The target is the sulfur carrier subunit of molybdopterin synthase from an unclassified Chloroflexota bacterium: MARLRIPTVLRPLAGGAAVVDVPAGSLGSLREAIRGGYPALAERVYGSDGRVREFVSVFVDGEDARDLGDDRPIGEGSEVVLLPAISGGA

The starting binder is an antibody Fv: VH: QVQLLESGGGLVQPGRSLRLSCAASGFNLSYHVMHWVRQPPGKGLEWVSGSSNLLGTTVYADSVKGRFTISRDSAKNSLHLQMNSLRVEDTALYYCAKIIRYVDPGYRQFIAIGIWGQGTMVTVSS VL: AIRMTQSPSSLSASVGDRVTITCRASQSISSFLNWYQQKPGKAPNLLIYAASKLQSGVPSRFSGSGSGTDFTLTISSLQPEDFATYYCQQGSVLPLTFGGGTKVEIK

Structure prediction before any mutation:
């Protein structure tokens, strides 16, 4: 299992959970698992085209998902972090 | 294949204007933080400006603030730099830069320049 | 702004040599330090990010280390294609700032 870390502002969309377990697989299968298990959260994170929406960031083991393809592996023990978009000022 | 191609450089007199363009291919520029970085001939690298549609922000180095404007054209998938009131010290090779965002274990975000264009030369001379 | 001091400014080395380049930040930047390689007439390329992580396609002879203010780029066995200028850059805060560069030349 991999872990999905949810920021405070989004937790109501995941039943209040700060961390949920998700199946290992790929970045694409993660999106589908979130859509299936947490549809309100998925609507906030993903557009209809499957791209991450402009006001949320998804990091897979520290890397921004926008720079990764759907085939990117998400292994056992991987951490996926959702963050609200913040200043690009580094 | 991800590529950035700059254009619009040239030789101009001090006080004049130029508009640089950067054509992006292989990715949608709208979803990425984009910067301009410059390199005076024979010298090091200096950050100029950045644009983030993610945050709706534009930022500028103090040396160019008020004179340069960064912008995007989503229809053309391009980044632009309008350079007004040019000075001799603005002479440099100007690079378009695609930013990659990272987060550390403490969830602090930081950036690197993942893709550079080949640059377009701006020469400001009497 | 965070000043980045890079040393040496230039060095001469032979193929097969171990090369070490240092970079110092004027204040802590945690591990938010990147290294770029620039060959003559070419744009820079990202070499190392987050102080020690190799960018995809970068040979394993390159390594980076450090945290806080002091950082090191090491080339374990210099190759002919490694003769270039190397820049460190902090990615922690704007303005992004670069070291002055280290030109690695053939001896």
């Amino acid at each position: 299992m991999a872990r999905l870390r949810i920021p405070t502002v989004l937790r109501p969309l995941a039943g209040g959970a700060a961390v949920v377990d998700v199946p290992a697989g790929s970045l694409g299968s993660l999106r589908e698992a979130i859509r299936g298990g947490y549809p309100a959260l998925a609507e906030r994170v993903y557009g209809s085209d499957g791209r991450v929406r402009e006001f949320v960031s998804v990091f897979v083991d520290g890397e921004d998902a926008r720079d990764l393809g759907d085939d990117r592996p998400i292994g056992e023990g991987s951490e996926v972090v959702l963050l609200p978009a913040i200043s690009g000022g580094a | 294949q991800v590529q950035l191609l700059e254009s619009g450089g040239g030789l101009v007199q001090p006080g004049r204007s130029l508009r640089l363009s950067c054509a992006a291919s292989g990715f949608n520029l709208s979803y990425h933080v984009m910067h301009w970085v410059r390199q005076p001939p024979g010298k090091g690298l200096e950050w100029v400006s950045g644009s983030s549609n993610l945050l709706g922000t534009t930022v500028y180095a103090d040396s160019v603030k008020g004179r340069f404007t960064i912008s995007r054209d989503s229809a053309k998938n391009s980044l632009h730099l309008q350079m007004n009131s040019l000075r001799v010290e603005d002479t440099a090779l100007y690079y378009c830069a695609k930013i990659i965002r990272y987060v550390d274990p403490g969830y602090r975000q930081f950036i690197a320049i993942g893709i550079w264009g080949q640059g377009t030369m701006v020469t400001v001379s009497s | 702004a965070i000043r980045m001091t890079q040393s040496p400014s230039s060095l001469s080395a032979s193929v097969g040599d171990r090369v070490t380049i240092t970079c110092r930040a004027s204040q802590s930047i945690s591990s938010f330090l990147n290294w770029y390689q620039q060959k003559p007439g070419k744009a820079p390329n990202l070499l190392i990010y987050a102080a020690s992580k190799l960018q995809s396609g970068v040979p394993s002879r390159f390594s980076g280390s450090g945290s806080g203010t002091d950082f090191t780029l090491t080339i374990s066995s210099l190759q002919p294609e490694d003769f270039a200028t190397y820049y460190c850059q902090q990615g922690s805060v704007l303005p992004l700032t670069f070291g002055g560069g280290t030109k690695v030349e053939i001896k």

Numbering runs sequentially along each chain, without an antibody scheme. The site on the target includes a hydrophobic strand surface (F59, V81, L83), an acidic stretch from G62 to D67 that also holds R66, and the glycine-rich tail ending at A90.

At the start, heavy-chain CDR-H3 makes most of the contacts. Its K98 forms a salt bridge with target D67, while its R101 and V103 make backbone hydrogen bonds with target D64 and G62. Nothing here is measured in a lab: structures and outcomes are all computed predictions.

## Mutant 1: position 100

With heavy-chain I100S, predicted binding is improved. The isoleucine packs against target D67, whereas the serine only grazes it. A plausible reading is that the charged aspartate is better off without a bulky hydrophobic neighbour. This mutant becomes the working design.

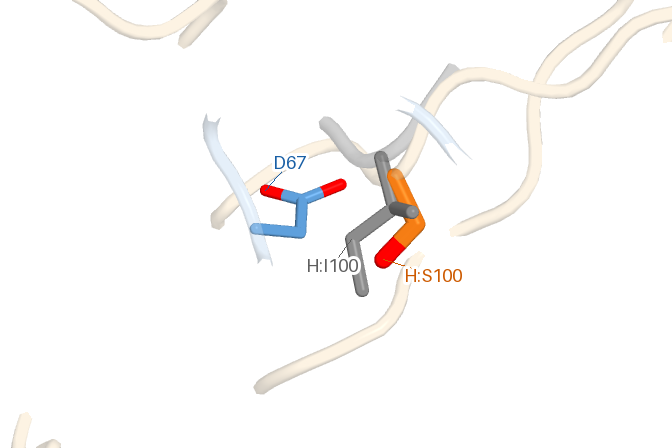
Heavy-chain I100S beside target D67, with the old side chain in gray, the new one in orange and the target in blue. These views use one predicted model apiece and draw its polar contacts as dashes; a bond that most other predictions lack is treated as absent in the text.

## Mutant 2: positions 55, 99 and 49

Heavy-chain L55V/I99R with light-chain Y49S sharply reduces predicted binding. Beforehand, heavy-chain L55 rests on target I86 and S87, heavy-chain I99 has no steady contact, and light-chain Y49 brushes target E63. The mutant cannot be placed reliably on the target, so its contacts and the cause are unknown. It is discarded.

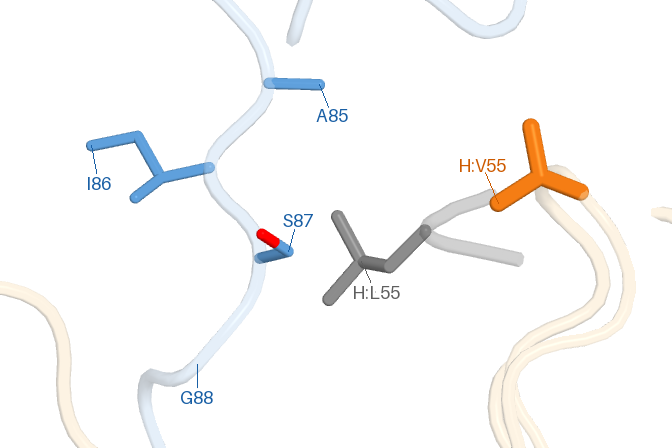
Heavy-chain L55V, overlaid on the earlier pose, near target A85, I86, S87 and G88.

## Mutant 3: positions 102 and 91

Pairing heavy-chain Y102L with light-chain G91D leaves predicted binding greatly reduced. The first substitution removes a ring lying against target E63, and the second puts a negative charge near target A90. Either could be unfavorable, but there is no dependable model of the complex to consult. Neither is kept.

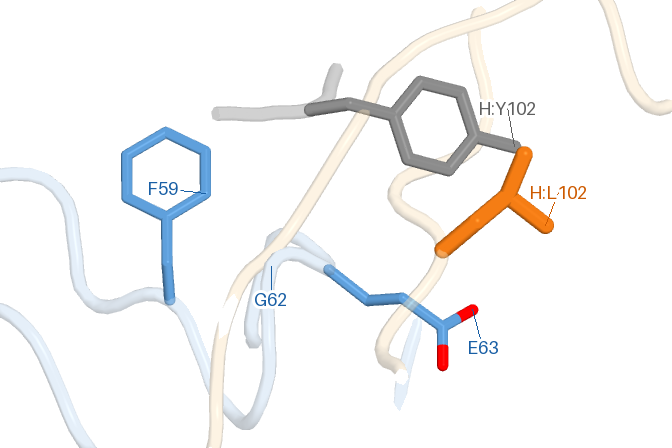
Heavy-chain Y102L, overlaid on the earlier pose, with target F59, G62 and E63.

## Mutant 4: positions 28, 32 and 100

For heavy-chain N28S/H32Y/S100P, predicted binding is strongly reduced. In the working design, heavy-chain H32 leans on target R66, while N28 and S100 of that chain lightly touch target R51 and D67. Proline might distort CDR-H3, or tyrosine might fit poorly, but the mutant's placement is too uncertain to tell. The working design stands.

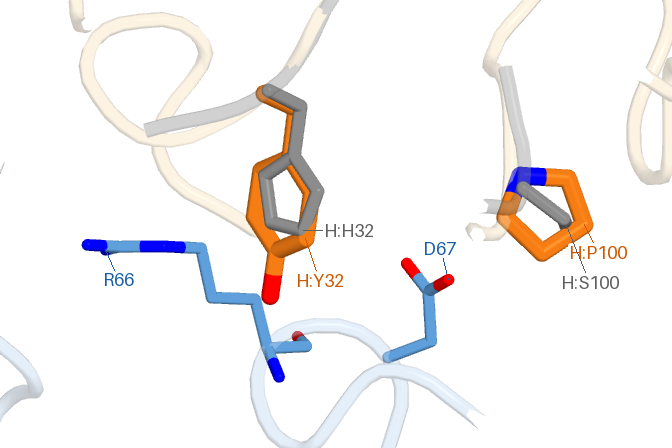
Heavy-chain H32Y/S100P, superimposed on the earlier pose, beside target R66 and D67.

## Mutant 5: positions 32, 101 and 109

Heavy-chain H32Y/R101Q/Q109M reduces predicted binding by a wide margin and is dropped. In the working design, heavy-chain R101 sits near the like charge of target R66, but hydrogen-bonds to target S57 and holds target D64 through both a salt bridge and a backbone bond. Glutamine keeps only glancing contacts.

Heavy-chain Y32 adds a hydrogen bond to the backbone of target R66, and heavy-chain 109 shifts from target F59 and L83 to I86 and G88. Losing the arginine's network is a likely cause, though it is not isolated.

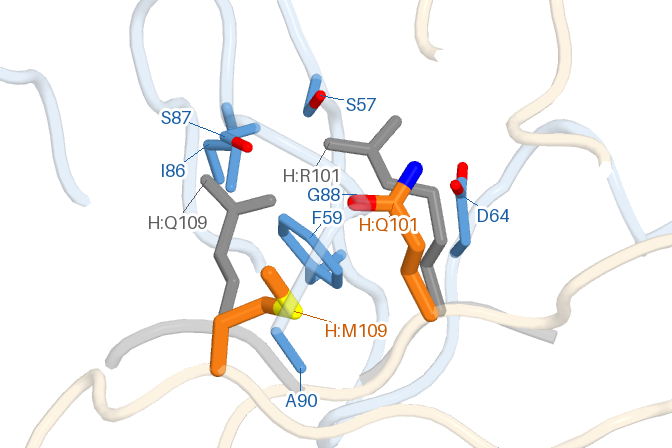
Heavy-chain R101Q/Q109M among target S57, F59, D64, I86 and G88.

## Mutant 6: positions 103, 106 and 107

Heavy-chain V103I/G106S/Y107H improves predicted binding, and all three substitutions are carried forward. Isoleucine retains the valine's packing on target F59 and G62 and its backbone bond, and with one more carbon it also reaches target V81.

Heavy-chain H107 stays against V81 but gives up the tyrosine's hydrogen bonds to target R5 and E79. Heavy-chain 106 has no steady contact either way, and heavy-chain Q109 eases off target F59. Fuller coverage of the hydrophobic surface by I103 may explain the gain, but the credit belongs to the set.

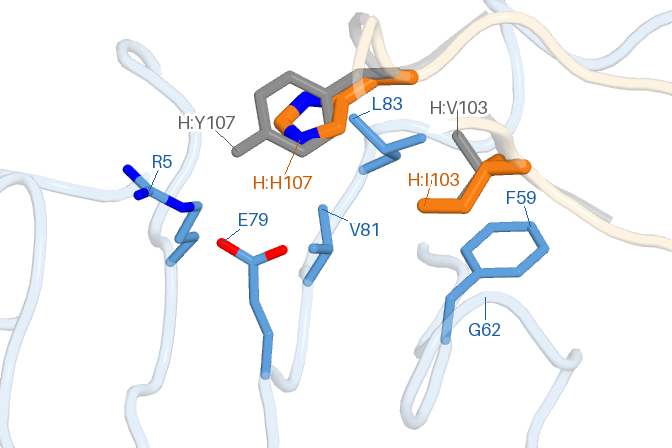
Heavy-chain V103I/Y107H with target R5, F59, G62, E79, V81 and L83.

## Mutant 7: positions 109, 49 and 94

After heavy-chain Q109Y and light-chain Y49L/L94I, predicted binding is essentially unchanged. Heavy-chain 109 trades faint contacts with target F59, L83 and S87 for one with G89, and light-chain 49 loses its brush with target E63. Light-chain I94 and heavy-chain V33 and H35 now pack against target A90, to no net benefit. The mutant is not adopted.

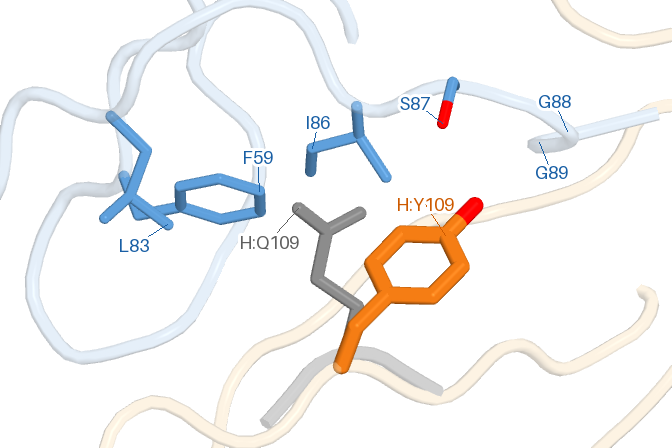
Heavy-chain Q109Y near target F59, L83 and I86 through G89.

## Mutant 8: positions 35, 100 and 102

Heavy-chain H35E/S100G/Y102F gives much reduced predicted binding and is set aside. The contacts do little to explain this. The phenylalanine still lies on target E63, the glycine still grazes target D67, and the glutamate loses only a faint touch on target A90. Added negative charge near an acidic site, a looser loop or the missing hydroxyl could each contribute.

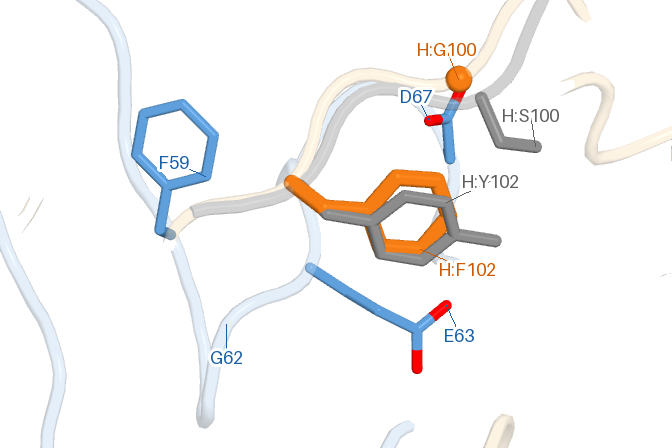
Heavy-chain S100G/Y102F with target F59, G62, E63 and D67.

## Mutant 9: positions 31 and 55

Heavy-chain Y31L/L55N leaves predicted binding about the same. Heavy-chain 31 moves from target R51 to E54, and heavy-chain 55 remains loosely beside the tail. Heavy-chain V33 and H35 gain packing on target A90, with H35 also bonding to its backbone. Extra contact with A90 again brings no net gain, and the working design is retained.

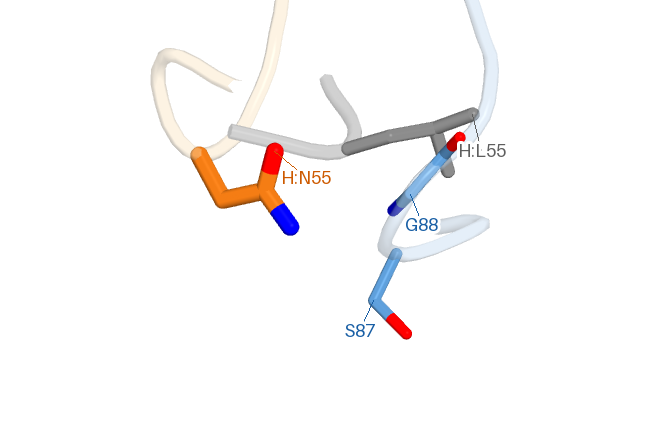
Heavy-chain L55N near target S87 and G88, with the old binder overlaid on the new pose.

## Mutant 10: positions 52 and 99

With heavy-chain S52K/I99V, predicted binding is improved, and both substitutions join the working design. The serine in CDR-H2 has no steady contact, whereas the longer lysine just reaches target G88, G89 and A90. Valine skims target D67 as isoleucine does, and heavy-chain L55 gains packing on target F55. The lysine's charge may suit the target's carboxyl terminus, but no salt bridge appears and the reason remains uncertain.

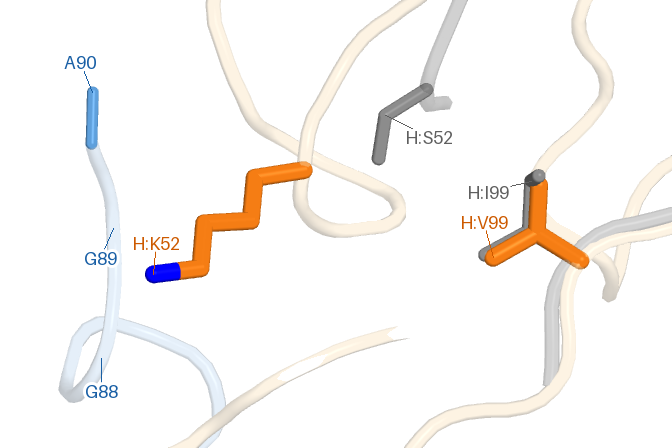
Heavy-chain S52K/I99V with target G88, G89 and A90, the old binder overlaid on the new pose.

## Mutant 11: positions 52, 99 and 103

Heavy-chain K52S/V99I/I103V sharply reduces predicted binding and is not kept. All three positions return to their starting residues. The serine brushes only target G88, I99 loses touch with target D67, and V103 no longer reaches target V81. Heavy-chain R101 also stops packing on target F59. This supports the earlier substitutions as a group without ranking them.

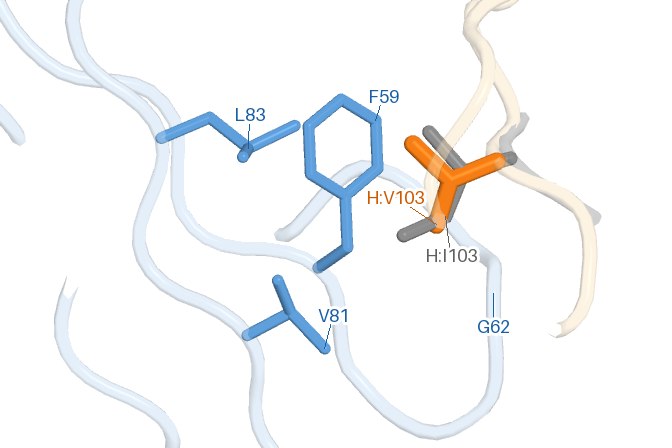
Heavy-chain I103V beside target F59, G62, V81 and L83.

## Mutant 12: position 32

Heavy-chain H32L alone reduces predicted binding. Histidine packs against target R66, while leucine finds no steady contact. A flat, polar ring probably suits the arginine better than a branched aliphatic group does. The tyrosine in mutant 5 keeps this contact, but its companion substitutions obscure its value. Histidine stays.

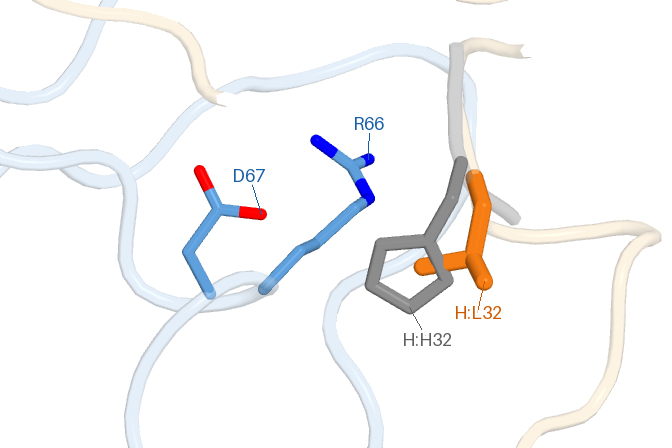
Heavy-chain H32L beside target R66 and D67.

## Mutant 13: positions 100 and 103

For heavy-chain S100H/I103G, predicted binding is greatly reduced. Glycine preserves the backbone bond to target G62 but loses the packing on target F59, G62 and V81, and heavy-chain H107 leaves V81 too. The new histidine puts bulk back against target D67. Both substitutions plausibly hurt, and neither is carried forward.

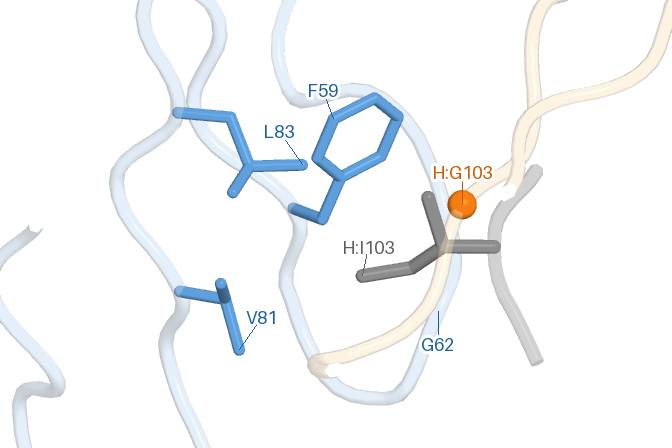
Heavy-chain I103G with target F59, G62, V81 and L83.

## Mutant 14: positions 102 and 109

Heavy-chain Y102L/Q109T strongly reduces predicted binding and is rejected. Leucine still packs on target E63, though it offers the glutamate nothing polar. The shorter threonine loses the glutamine's hydrogen bond to the backbone of target S87 and merely skims target F59 and L83. The two effects cannot be separated.

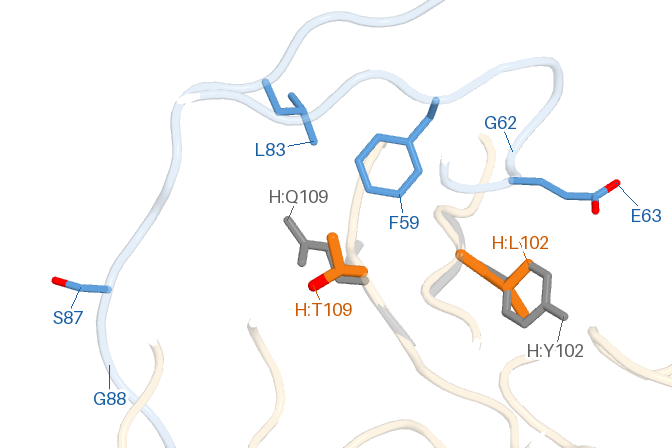
Heavy-chain Y102L/Q109T among target F59, E63, L83 and S87.

## Mutant 15: position 103

With heavy-chain I103T, predicted binding is reduced, so isoleucine remains. Threonine keeps the contact with target F59 and the backbone bond to G62, but stops packing on target G62 and V81. Heavy-chain H107 gains contacts with target R5 and E79, and heavy-chain Q109 with F59, without making up the difference. This single substitution suggests that the patch prefers a larger, nonpolar side chain.

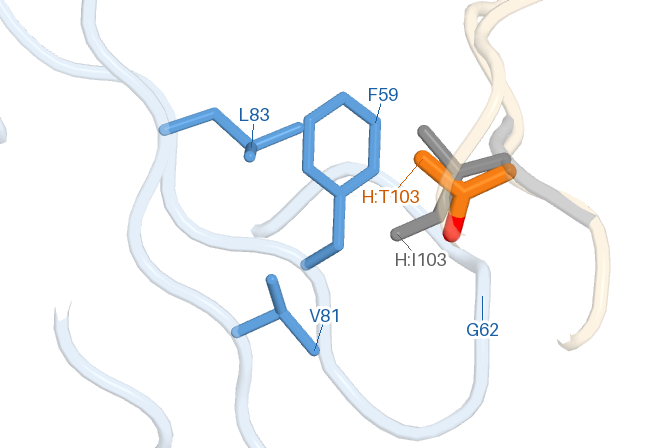
Heavy-chain I103T near target F59, G62, V81 and L83.

## Mutant 16: positions 100, 102 and 49

Combining heavy-chain S100G/Y102N with light-chain Y49H reduces predicted binding steeply. Both tyrosines beside target E63 are replaced, and the serine next to target D67 becomes a more flexible glycine. No trustworthy arrangement of the complex emerges, so the new contacts are unknown. The working design is kept.

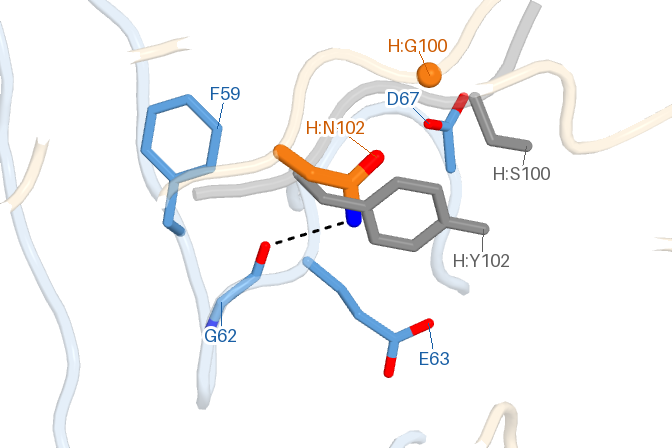
Heavy-chain S100G/Y102N, overlaid on the earlier pose, with target F59, G62, E63 and D67.

## Mutant 17: positions 52, 102 and 49

Heavy-chain K52Y/Y102I with light-chain Y49N leaves predicted binding much reduced. The new tyrosine bonds to the backbone of target G89, but heavy-chain 102 and light-chain 49 both lose target E63. Heavy-chain R101 also loses its hydrogen bond to target S57 and its salt bridge with D64. Disruption along the acidic stretch probably outweighs the gains at the tail, and the mutant is discarded.

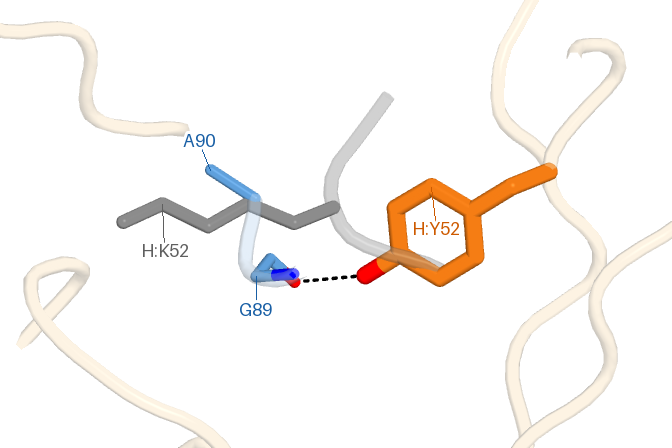
Heavy-chain K52Y near target G89 and A90, with the old binder overlaid on the new pose.

## The final design and what the target favors

The best design is mutant 10, which carries heavy-chain S52K/I99V/I100S/V103I/G106S/Y107H and has greatly improved predicted binding over the start: VH: QVQLLESGGGLVQPGRSLRLSCAASGFNLSYHVMHWVRQPPGKGLEWVSGSKNLLGTTVYADSVKGRFTISRDSAKNSLHLQMNSLRVEDTALYYCAKVSRYIDPSHRQFIAIGIWGQGTMVTVSS VL: AIRMTQSPSSLSASVGDRVTITCRASQSISSFLNWYQQKPGKAPNLLIYAASKLQSGVPSRFSGSGSGTDFTLTISSLQPEDFATYYCQQGSVLPLTFGGGTKVEIK

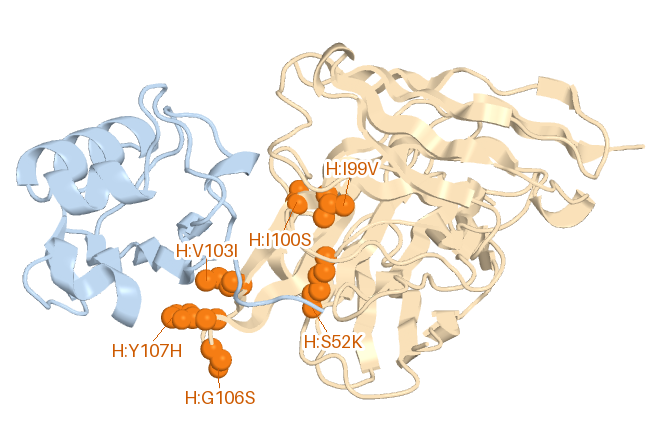
The whole final complex, with the target in pale blue, the binder in pale orange and side chains that differ from the start as orange spheres.

The predictions favor a CDR-H3 that pairs its backbone with target G62 and D64 while covering the neighbouring hydrophobic surface. The clearest evidence comes from single heavy-chain substitutions. Position 103 prefers isoleucine, spanning target F59 and V81, to threonine. Position 100 prefers small, polar serine to isoleucine beside target D67, and position 32 prefers histidine to leucine against target R66.

Other preferences are inferred from contacts or combined substitutions. Positive side chains at heavy-chain K98 and R101 complement target D67 and D64, though K98 is never varied. Heavy-chain Y102 against target E63 looks worth preserving: every mutant replacing it has far lower predicted binding, although none changes it alone. The final design meets the tail through hydrogen bonds from heavy-chain N53 and Q109 to the backbones of target G88 and S87, with heavy-chain K52 nearby.

The predictions argue against shrinking heavy-chain I103, putting hydrophobic bulk beside target D67, or giving up the ring at heavy-chain 32, and less directly against disturbing heavy-chain R101 and Y102. Heavy-chain 31 appears more tolerant, and added packing on target A90 shows no predicted benefit in the mutants that gain it.